# Nanobody substitutions against a cupin type-2 domain-containing protein

Target, a cupin type-2 domain-containing protein: MTTLENSVIFDKGELITNDYFIGNAYLKMLVPEDTVYNCPIGNVTFEPGARNNWHIHDGGQILLVTGGTGYYQEEGQPAKLLKEGDVVTIPKDVKHWHGATKDSWFVHLAISTNVELGGTTWLEPVSDEHYDKL

Starting nanobody, numbered sequentially rather than by an antibody scheme: QVQLQESGGGLVQPGGSLRLSCAASGFTFSKYDMYWVRQAPEKGLEWVSTISASDGKTYYKDSVKGRFTVSRDNAKNTLYLQMNSLKPEDAAQYYCATEDPSKYFPPQYRGQGTQVTVSS

Computed backbone of the complex, before any changes:
């Protein structure tokens, strides 16, 4: 029984409706864009099986996992299983993806770093073929 | 605001070539990553290619690598896709796309598309 229907600490927010995700994911901005802190922070919640496309953060990103179980994978590397309490420091210019496992919700904070360098460059979807072999 | 207009589609035989263009206006073109996506009948949108605004790097779906080349001309606010060695599975409505780089998970903007048909 998957029991993480709501985010553990922060509001789940609204369904993400852009084309860069497979399955359903939700976003609540905790620290918005365009503030003096230059450090947008979002609470991101993935339904089981949901994940983003492969992508690159021009300024890097930090993930703080607050609930559930997910994957983080850099191009050319094996996927890393993530759980509550894990911290991922995503280097700039590294192609990667992250999302939930097929059996669990996955919840993390996403901290945008070095935002003056740019945003996110989105690439191909993480195929079912790739995802199902994990 | 954001306006994208694709052109250059048409009917070609397998193995043929087409060059698509996308005229952009309503935003600072040089600051935006640009994308090509496509949609065949009764299929979802499929990512084809990305060209980064920050460093000009190009990325391609595996099935089009070596056959398609994305490029941009920031002076003309125009995105291009050179498609060589076209195959029947490349037939689709092709869209250029972008998003506002200042937003977290922004909606994707797309033009009306241009049709590419590949048949003998």
């Amino acid at each position: 029984m998957t029991t993480l229907e709501n985010s553990v600490i922060f509001d789940k927010g609204e369904l993400i409706t852009n084309d860069y995700f497979i399955g359903n994911a939700y976003l609540k901005m905790l620290v918005p864009e365009d503030t003096v802190y230059n450090c947008p922070i979002g609470n991101v919640t993935f339904e089981p099986g949901a994940r983003n496309n492969w992508h690159i953060h021009d300024g890097g990103q930090i993930l703080l996992v607050t609930g559930g179980t997910g994957y983080y994978q850099e191009e050319g590397q094996p996927a890393k299983l993530l759980k509550e309490g894990d911290v991922v420091t995503i280097p700039k210019d590294v192609k990667h993806w992250h999302g939930a496992t097929k059996d669990s919700w996955f919840v993390h904070l996403a901290i945008s770093t070095n935002v003056e360098l740019g945003g996110t460059t989105w690439l191909e979807p993480v195929s079912d073929e790739h995802y199902d072999k994990l | 605001q954001v306006q994208l207009q694709e052109s250059g589609g048409g009917l070609v035989q397998p193995g043929g070539s087409l060059r698509l263009s996308c005229a952009a206006s309503g935003f600072t073109f040089s600051k935006y990553d640009m994308y090509w996506v496509r949609q065949a009948p009764e299929k979802g949108l499929e990512w084809v290619s990305t060209i980064s605004a920050s460093d000009g790097k190009t990325y391609y779906k595996d099935s089009v690598k070596g056959r398609f080349t994305v490029s941009r001309d920031n002076a003309k606010n125009t995105l291009y896709l050179q498609m060589n060695s076209l195959k029947p599975e490349d037939a689709a409505q092709y869209y250029c796309a972008t998003e506002d780089p200042s937003k977290y998970f922004p909606p994707q903007y797309r033009g009306q598309g241009t049709q590419v048909t590949v048949s003998s």

The structures and binding effects described here may be plausible, but all are computed rather than measured.

## Mutant 1

Problem: What happens when the binder takes p.Ser54Arg + p.Phe105Gly, in CDR2 and CDR3 respectively?

Solution: The mutant ranks far lower than the parent sequence and cannot be placed reliably on the target. Binder Phe105 normally nestles among target Ile16, Phe21, Leu27 and Trp122. Glycine would leave that hydrophobic patch uncovered, a likely cost, although Arg54 may also contribute.

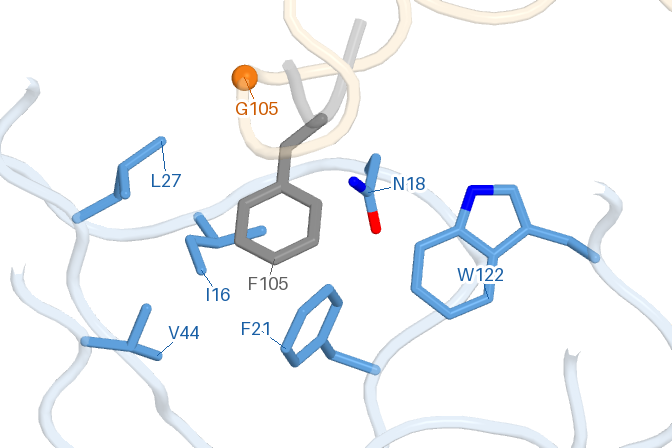
The p.Phe105Gly site, with the old side chain in gray, the new residue in orange, and target residues including Ile16, Phe21, Leu27 and Trp122 in blue. Only one of the repeated predictions is pictured each time, with dashes for its possible hydrogen bonds; only those that persist from model to model count as bonds in the text.

## Mutant 2

Problem: In CDR2, p.Tyr59Leu trades a ring for a branched chain. How does it fare?

Solution: It is expected to be a much weaker binder. Binder Tyr59 rests against target Ile56 and Leu123, whereas the mutant yields no trustworthy complex. Hydrophobicity alone seems insufficient, perhaps because leucine lacks the ring's reach and flat face.

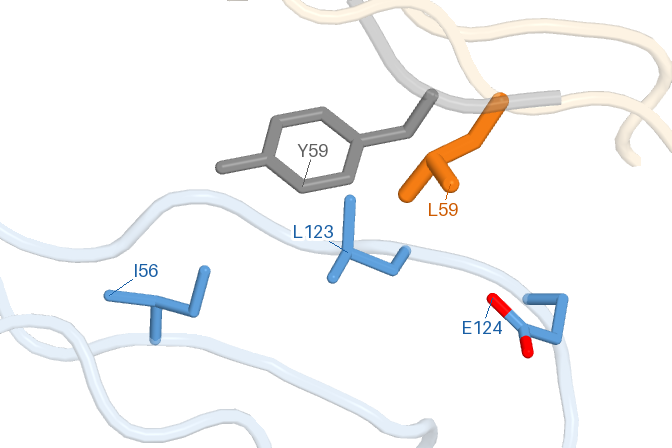
Binder p.Tyr59Leu beside target Ile56, Leu123 and Glu124.

## Mutant 3

Problem: What is the effect of removing a negative charge from CDR1 with p.Asp33Ser?

Solution: The two designs rank about level, and the parent sequence stays. Serine keeps aspartate's hydrogen bond to target Thr121 but gives up the packing against it. Neither that packing nor the charge appears essential.

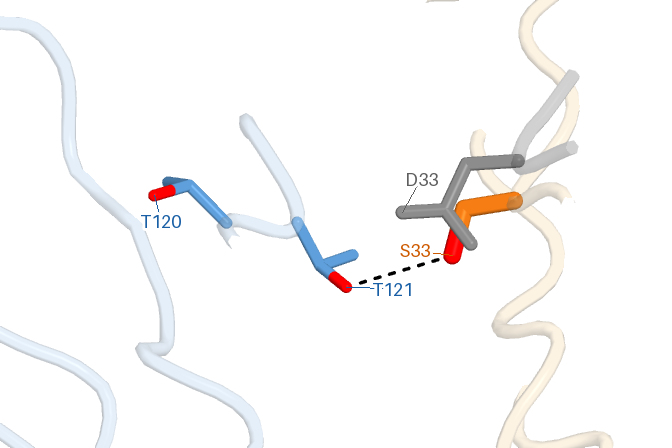
Binder p.Asp33Ser with target Thr120 and Thr121.

## Mutant 4

Problem: Where does p.Tyr104Arg, which puts a positive charge in CDR3, leave the design?

Solution: It comes out far behind in the prediction, with no dependable binding geometry. Binder Tyr104 lies against target Leu27, Met29 and Glu33, hydrogen-bonding to Gln61 and, through its own backbone, to Glu33. Despite the nearby glutamate, this site is probably too hydrophobic for arginine.

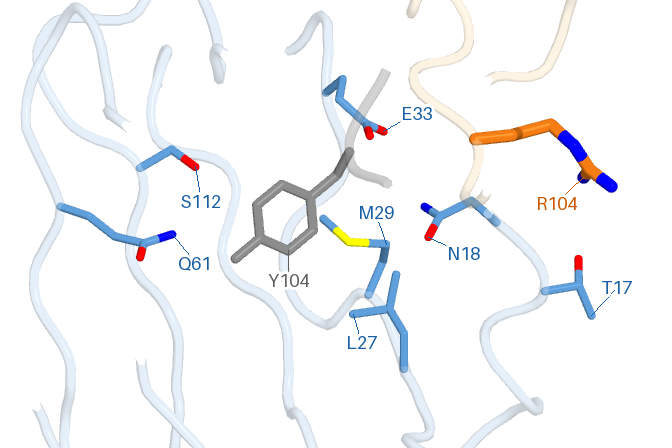
Binder p.Tyr104Arg overlaid on the parent sequence's pose, near target Leu27, Met29, Glu33 and Gln61.

## Mutant 5

Problem: At the same position, what follows from removing the hydroxyl with p.Tyr104Phe?

Solution: This mutant ranks higher and becomes the parent sequence. Phe104 retains target Leu27 and Met29 and the backbone hydrogen bond to Glu33. It exchanges the Gln61 bond and Glu33 packing for contacts with target Pro40, Gly42 and Ala110, while binder Phe105 now reaches target Val44. The less polar ring apparently settles more snugly into these nonpolar surroundings.

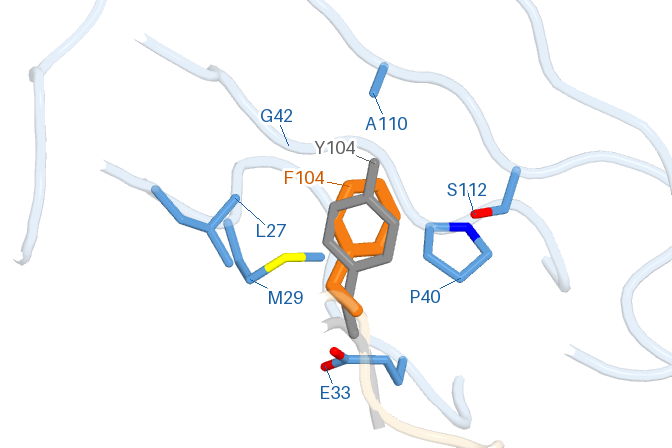
Binder p.Tyr104Phe among target Leu27, Met29, Glu33, Pro40, Gly42 and Ala110.

## Mutant 6

Problem: How does the design respond to p.Lys103Gly + p.Pro106Ser, on either side of the two CDR3 rings?

Solution: A far weaker binder is expected, and no convincing complex emerges. In the parent sequence, Lys103 only grazes target Glu33, and the Pro106 backbone hydrogen-bonds to target Asn18. Both substitutions add flexibility and may unsettle the loop that presents the rings, but their effects cannot be separated.

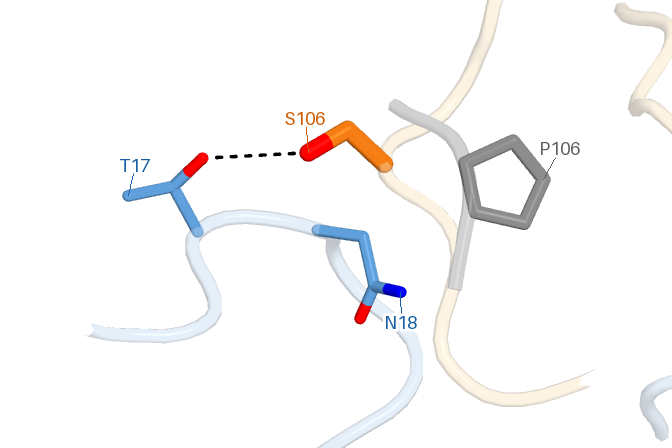
Binder p.Pro106Ser next to target Thr17 and Asn18.

## Mutant 7

Problem: What does adding a hydroxyl in CDR3 with p.Phe105Tyr do?

Solution: The mutant comes out ahead in the prediction and is carried forward. Tyr105 touches the same target residues as phenylalanine: Ile16, Phe21, Leu27, Val44 and Trp122. The aromatic packing survives, but these unchanged contacts do not explain the gain.

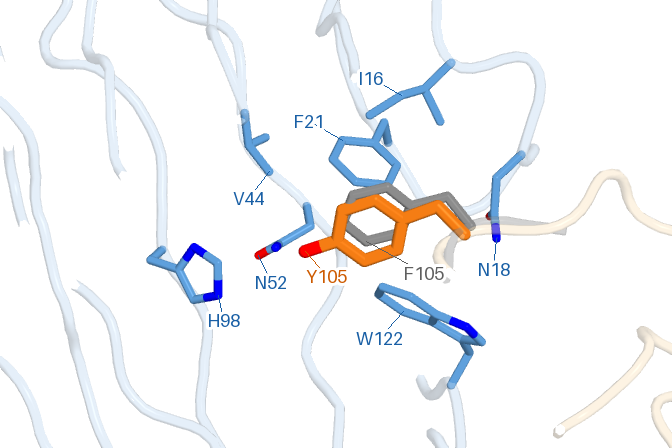
Binder p.Phe105Tyr with target Ile16, Phe21, Val44, Asn52, His98 and Trp122.

## Mutant 8

Problem: How does p.Ser54Lys + p.Gln108Tyr, enlarging side chains in CDR2 and CDR3, compare?

Solution: It ranks lower and is set aside. Lys54 gains a salt bridge to target Asp93, leans on Asp58 and hydrogen-bonds to its backbone, but also approaches the like-charged target Lys92. Tyr108 contacts target Asp19 and Tyr20 without glutamine's hydrogen bond to Tyr20. Binder Glu99 also loses its bond to Tyr20, and binder Arg110 its salt bridge to Asp19. These losses may outweigh the gains, though neither substitution is tested alone.

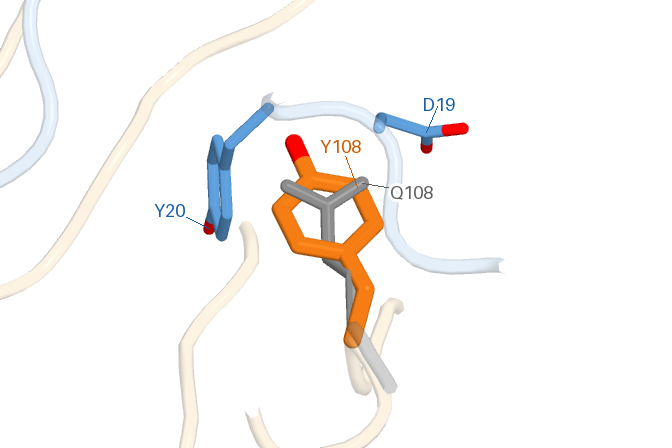
Binder p.Gln108Tyr beside target Asp19 and Tyr20.

## Mutant 9

Problem: What comes of p.Tyr35Val, which places a small branched residue in CDR1?

Solution: The prediction puts it far behind. Binder Tyr35 presses against target Tyr20 and Trp122 and hydrogen-bonds to the Trp122 backbone, whereas valine scarcely reaches Tyr20. Binder Tyr105 also loses target Leu27 and Val44, and binder Gln108 its packing with Tyr20, suggesting that Tyr35 helps seat CDR3.

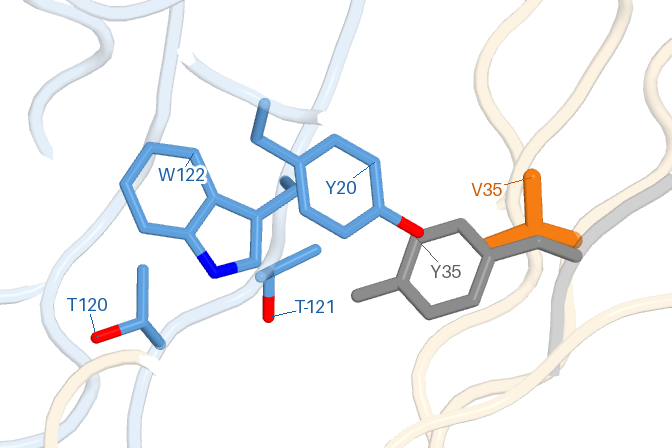
Binder p.Tyr35Val with target Tyr20, Thr120, Thr121 and Trp122.

## Mutant 10

Problem: Which way does p.Ser52Arg + p.Gln108Thr, in CDR2 and CDR3, move the design?

Solution: The mutant is expected to be a stronger binder, and both substitutions join the parent sequence. Where serine merely brushes target Thr121, Arg52 lies against it and forms salt bridges with target Asp58 and Asp93. Thr108 swaps glutamine's contacts with target Tyr20 for packing against Asp19 and a hydrogen bond to its backbone. Charge pairing is a plausible explanation, but the result belongs to both substitutions together.

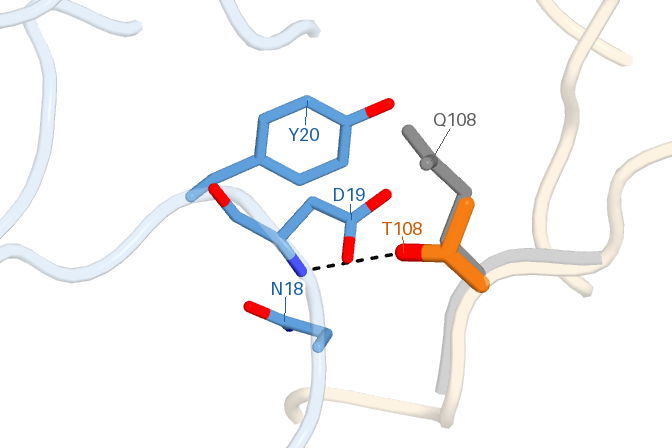
Binder p.Gln108Thr near target Asn18, Asp19 and Tyr20.

## Mutant 11

Problem: What happens when p.Thr50Tyr introduces a ring into CDR2?

Solution: The design ranks much lower. Tyrosine keeps threonine's contact with target Leu123 and adds packing against Thr121 and Trp122, but forfeits the hydrogen bond to the Trp122 backbone. Although the binder's Pro106 backbone gains a bond to target Tyr20, binder Asp33 loses Thr121 and binder Tyr35 loses Tyr20. The extra bulk probably displaces its neighbours.

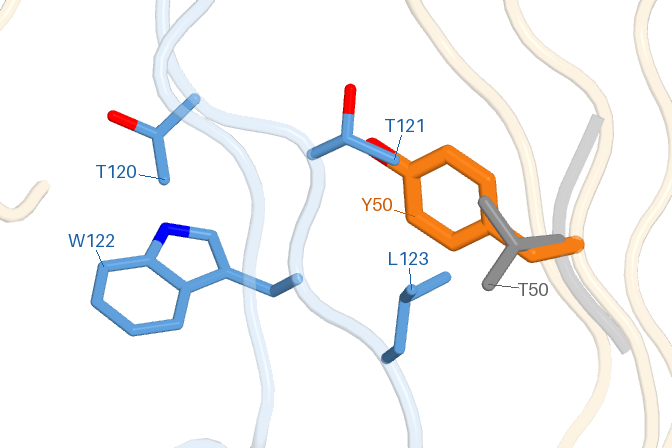
Binder p.Thr50Tyr along target Thr120, Thr121, Trp122 and Leu123.

## Mutant 12

Problem: How does p.Glu99Ile, an acidic-to-hydrophobic substitution in CDR3, turn out?

Solution: It comes out roughly even in the prediction and is not kept. In this parent sequence, Glu99 only skims target Tyr20, Thr120 and Trp122. Isoleucine does likewise, also grazing Asn18, and binder Thr108 gains a hydrogen bond to target Asp19. Such light contact may be why either side chain serves.

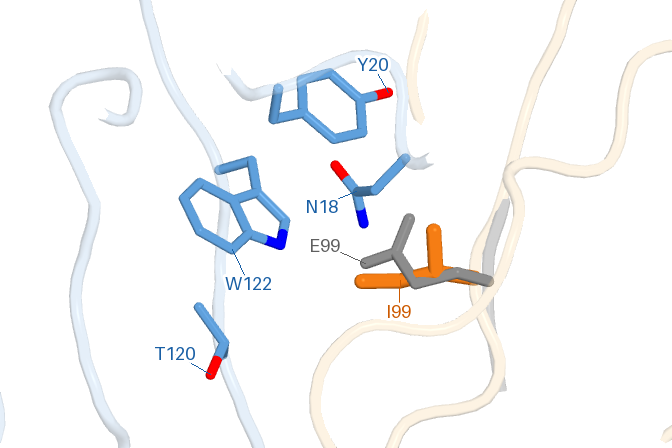
Binder p.Glu99Ile among target Asn18, Tyr20, Thr120 and Trp122.

## Mutant 13

Problem: Back in CDR1, where does p.Tyr35Ile rank?

Solution: It ranks lower than the parent sequence. Isoleucine maintains packing with target Tyr20 but loses both the packing and the hydrogen bond at Trp122. Binder Thr108 picks up target Asn18, while binder Asp33 loses packing with target Thr121 and nears the like-charged Asp58. As with valine, an aliphatic side chain seems unable to replace tyrosine's ring and hydroxyl.

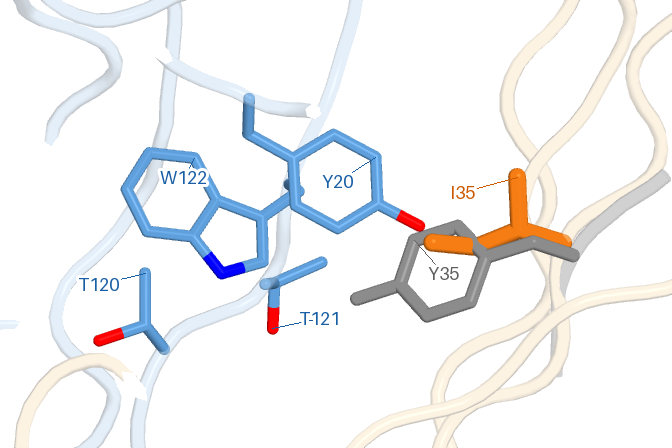
Binder p.Tyr35Ile beside target Tyr20, Thr120, Thr121 and Trp122.

## Mutant 14

Problem: What is the consequence of p.Arg52Leu in CDR2?

Solution: This is expected to be a much weaker binder. Leucine still meets target Thr121 but cannot form salt bridges with Asp58 and Asp93. Binder Asp33, Phe104 and Tyr105 also lose packing with target Thr121, Pro40 and Leu27, respectively. This single substitution supports the inference that arginine's charge pairing helps anchor the interface.

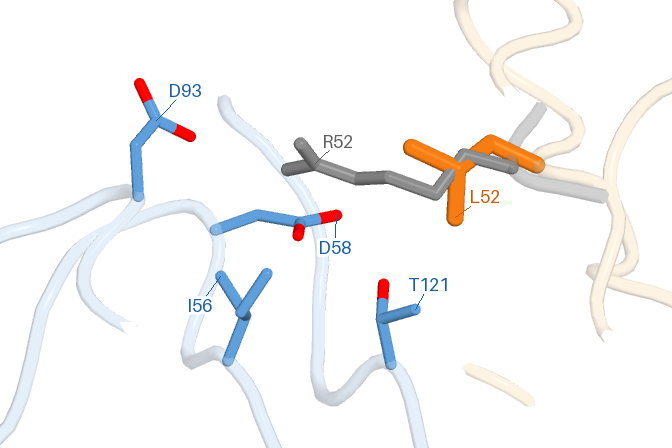
Binder p.Arg52Leu with target Ile56, Asp58, Asp93 and Thr121.

## Mutant 15

Problem: How does another positive charge in CDR2, from p.Tyr59Arg, affect the design?

Solution: The mutant falls far behind in the prediction. Arginine retains tyrosine's contact with target Leu123 but loses Ile56. Since leucine also fares poorly here, this nonpolar pair seems to prefer a broad aromatic ring.

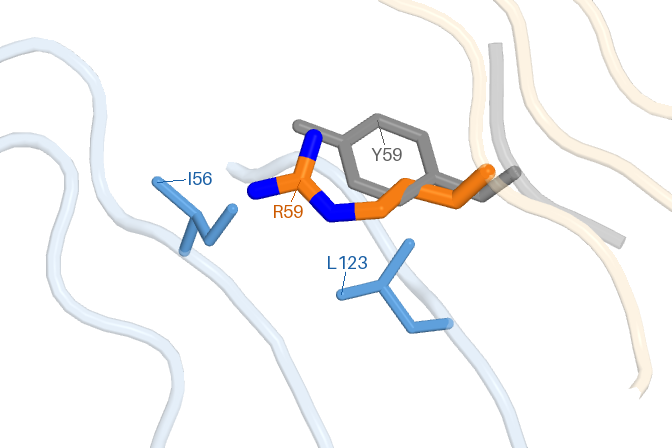
Binder p.Tyr59Arg next to target Ile56 and Leu123.

## Mutant 16

Problem: What results from placing an imidazole in CDR2 with p.Ser54His?

Solution: It ranks lower, so serine stays. Both residues make only glancing contact with target Asp58, and histidine also brushes Leu117. Binder Asp33 loses packing with target Thr121 and approaches the like-charged Asp58, while binder Thr50 loses target Leu123. The cost may therefore be indirect, through shifted neighbours.

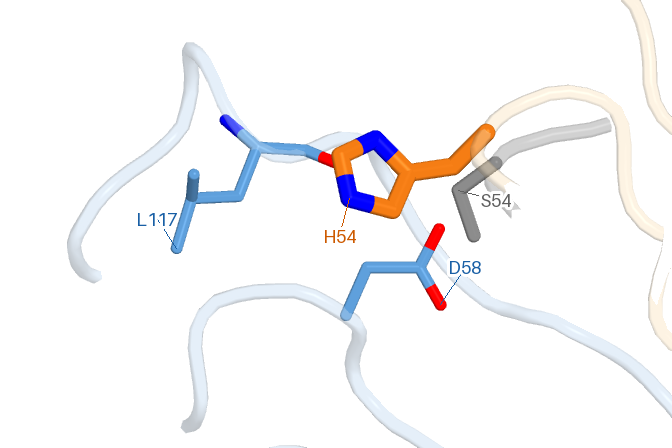
Binder p.Ser54His near target Asp58 and Leu117.

## What the target wants from a binder

The best design is mutant 10, which carries p.Ser52Arg + p.Tyr104Phe + p.Phe105Tyr + p.Gln108Thr. It ranks far higher than the starting nanobody, and its interface is predicted with confidence.

Final sequence: QVQLQESGGGLVQPGGSLRLSCAASGFTFSKYDMYWVRQAPEKGLEWVSTIRASDGKTYYKDSVKGRFTVSRDNAKNTLYLQMNSLKPEDAAQYYCATEDPSKFYPPTYRGQGTQVTVSS

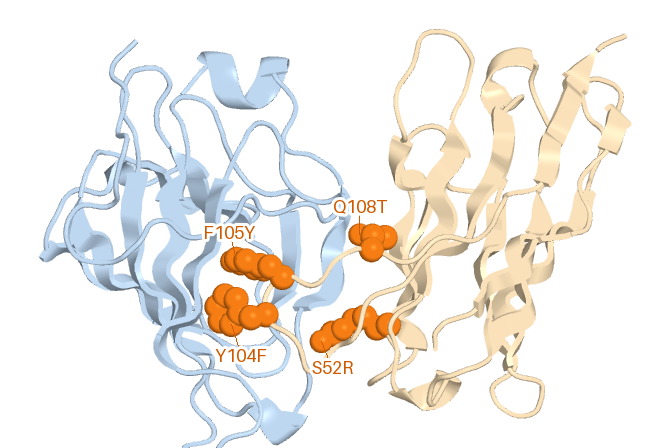
The final complex, with the target in pale blue, the binder in pale orange and side chains that differ from the start as orange spheres.

The predictions favor aromatic rings on the target's hydrophobic patches. In CDR3, binder Phe104 covers target Leu27, Met29, Pro40 and Ala110, while binder Tyr105 covers target Ile16, Phe21, Leu27, Val44 and Trp122. Tyrosine is also preferred at binder position 35, against target Tyr20 and Trp122, and at 59, against target Ile56 and Leu123.

Around these rings, they favor well-matched polar groups: arginine at binder position 52 for target Asp58 and Asp93, and a compact threonine at 50 for the Trp122 backbone. Binder Thr108 and framework Arg110 engage target Asp19, and framework Trp47 meets target Leu123 and Glu124, though none of these is tested alone. Binder positions 33 and 99 tolerate serine and isoleucine, respectively.

The predictions argue against replacing the four rings with nonaromatic residues, removing the charge at 52 or crowding position 50. With less certainty, they also disfavor large side chains at 54 and added flexibility in CDR3.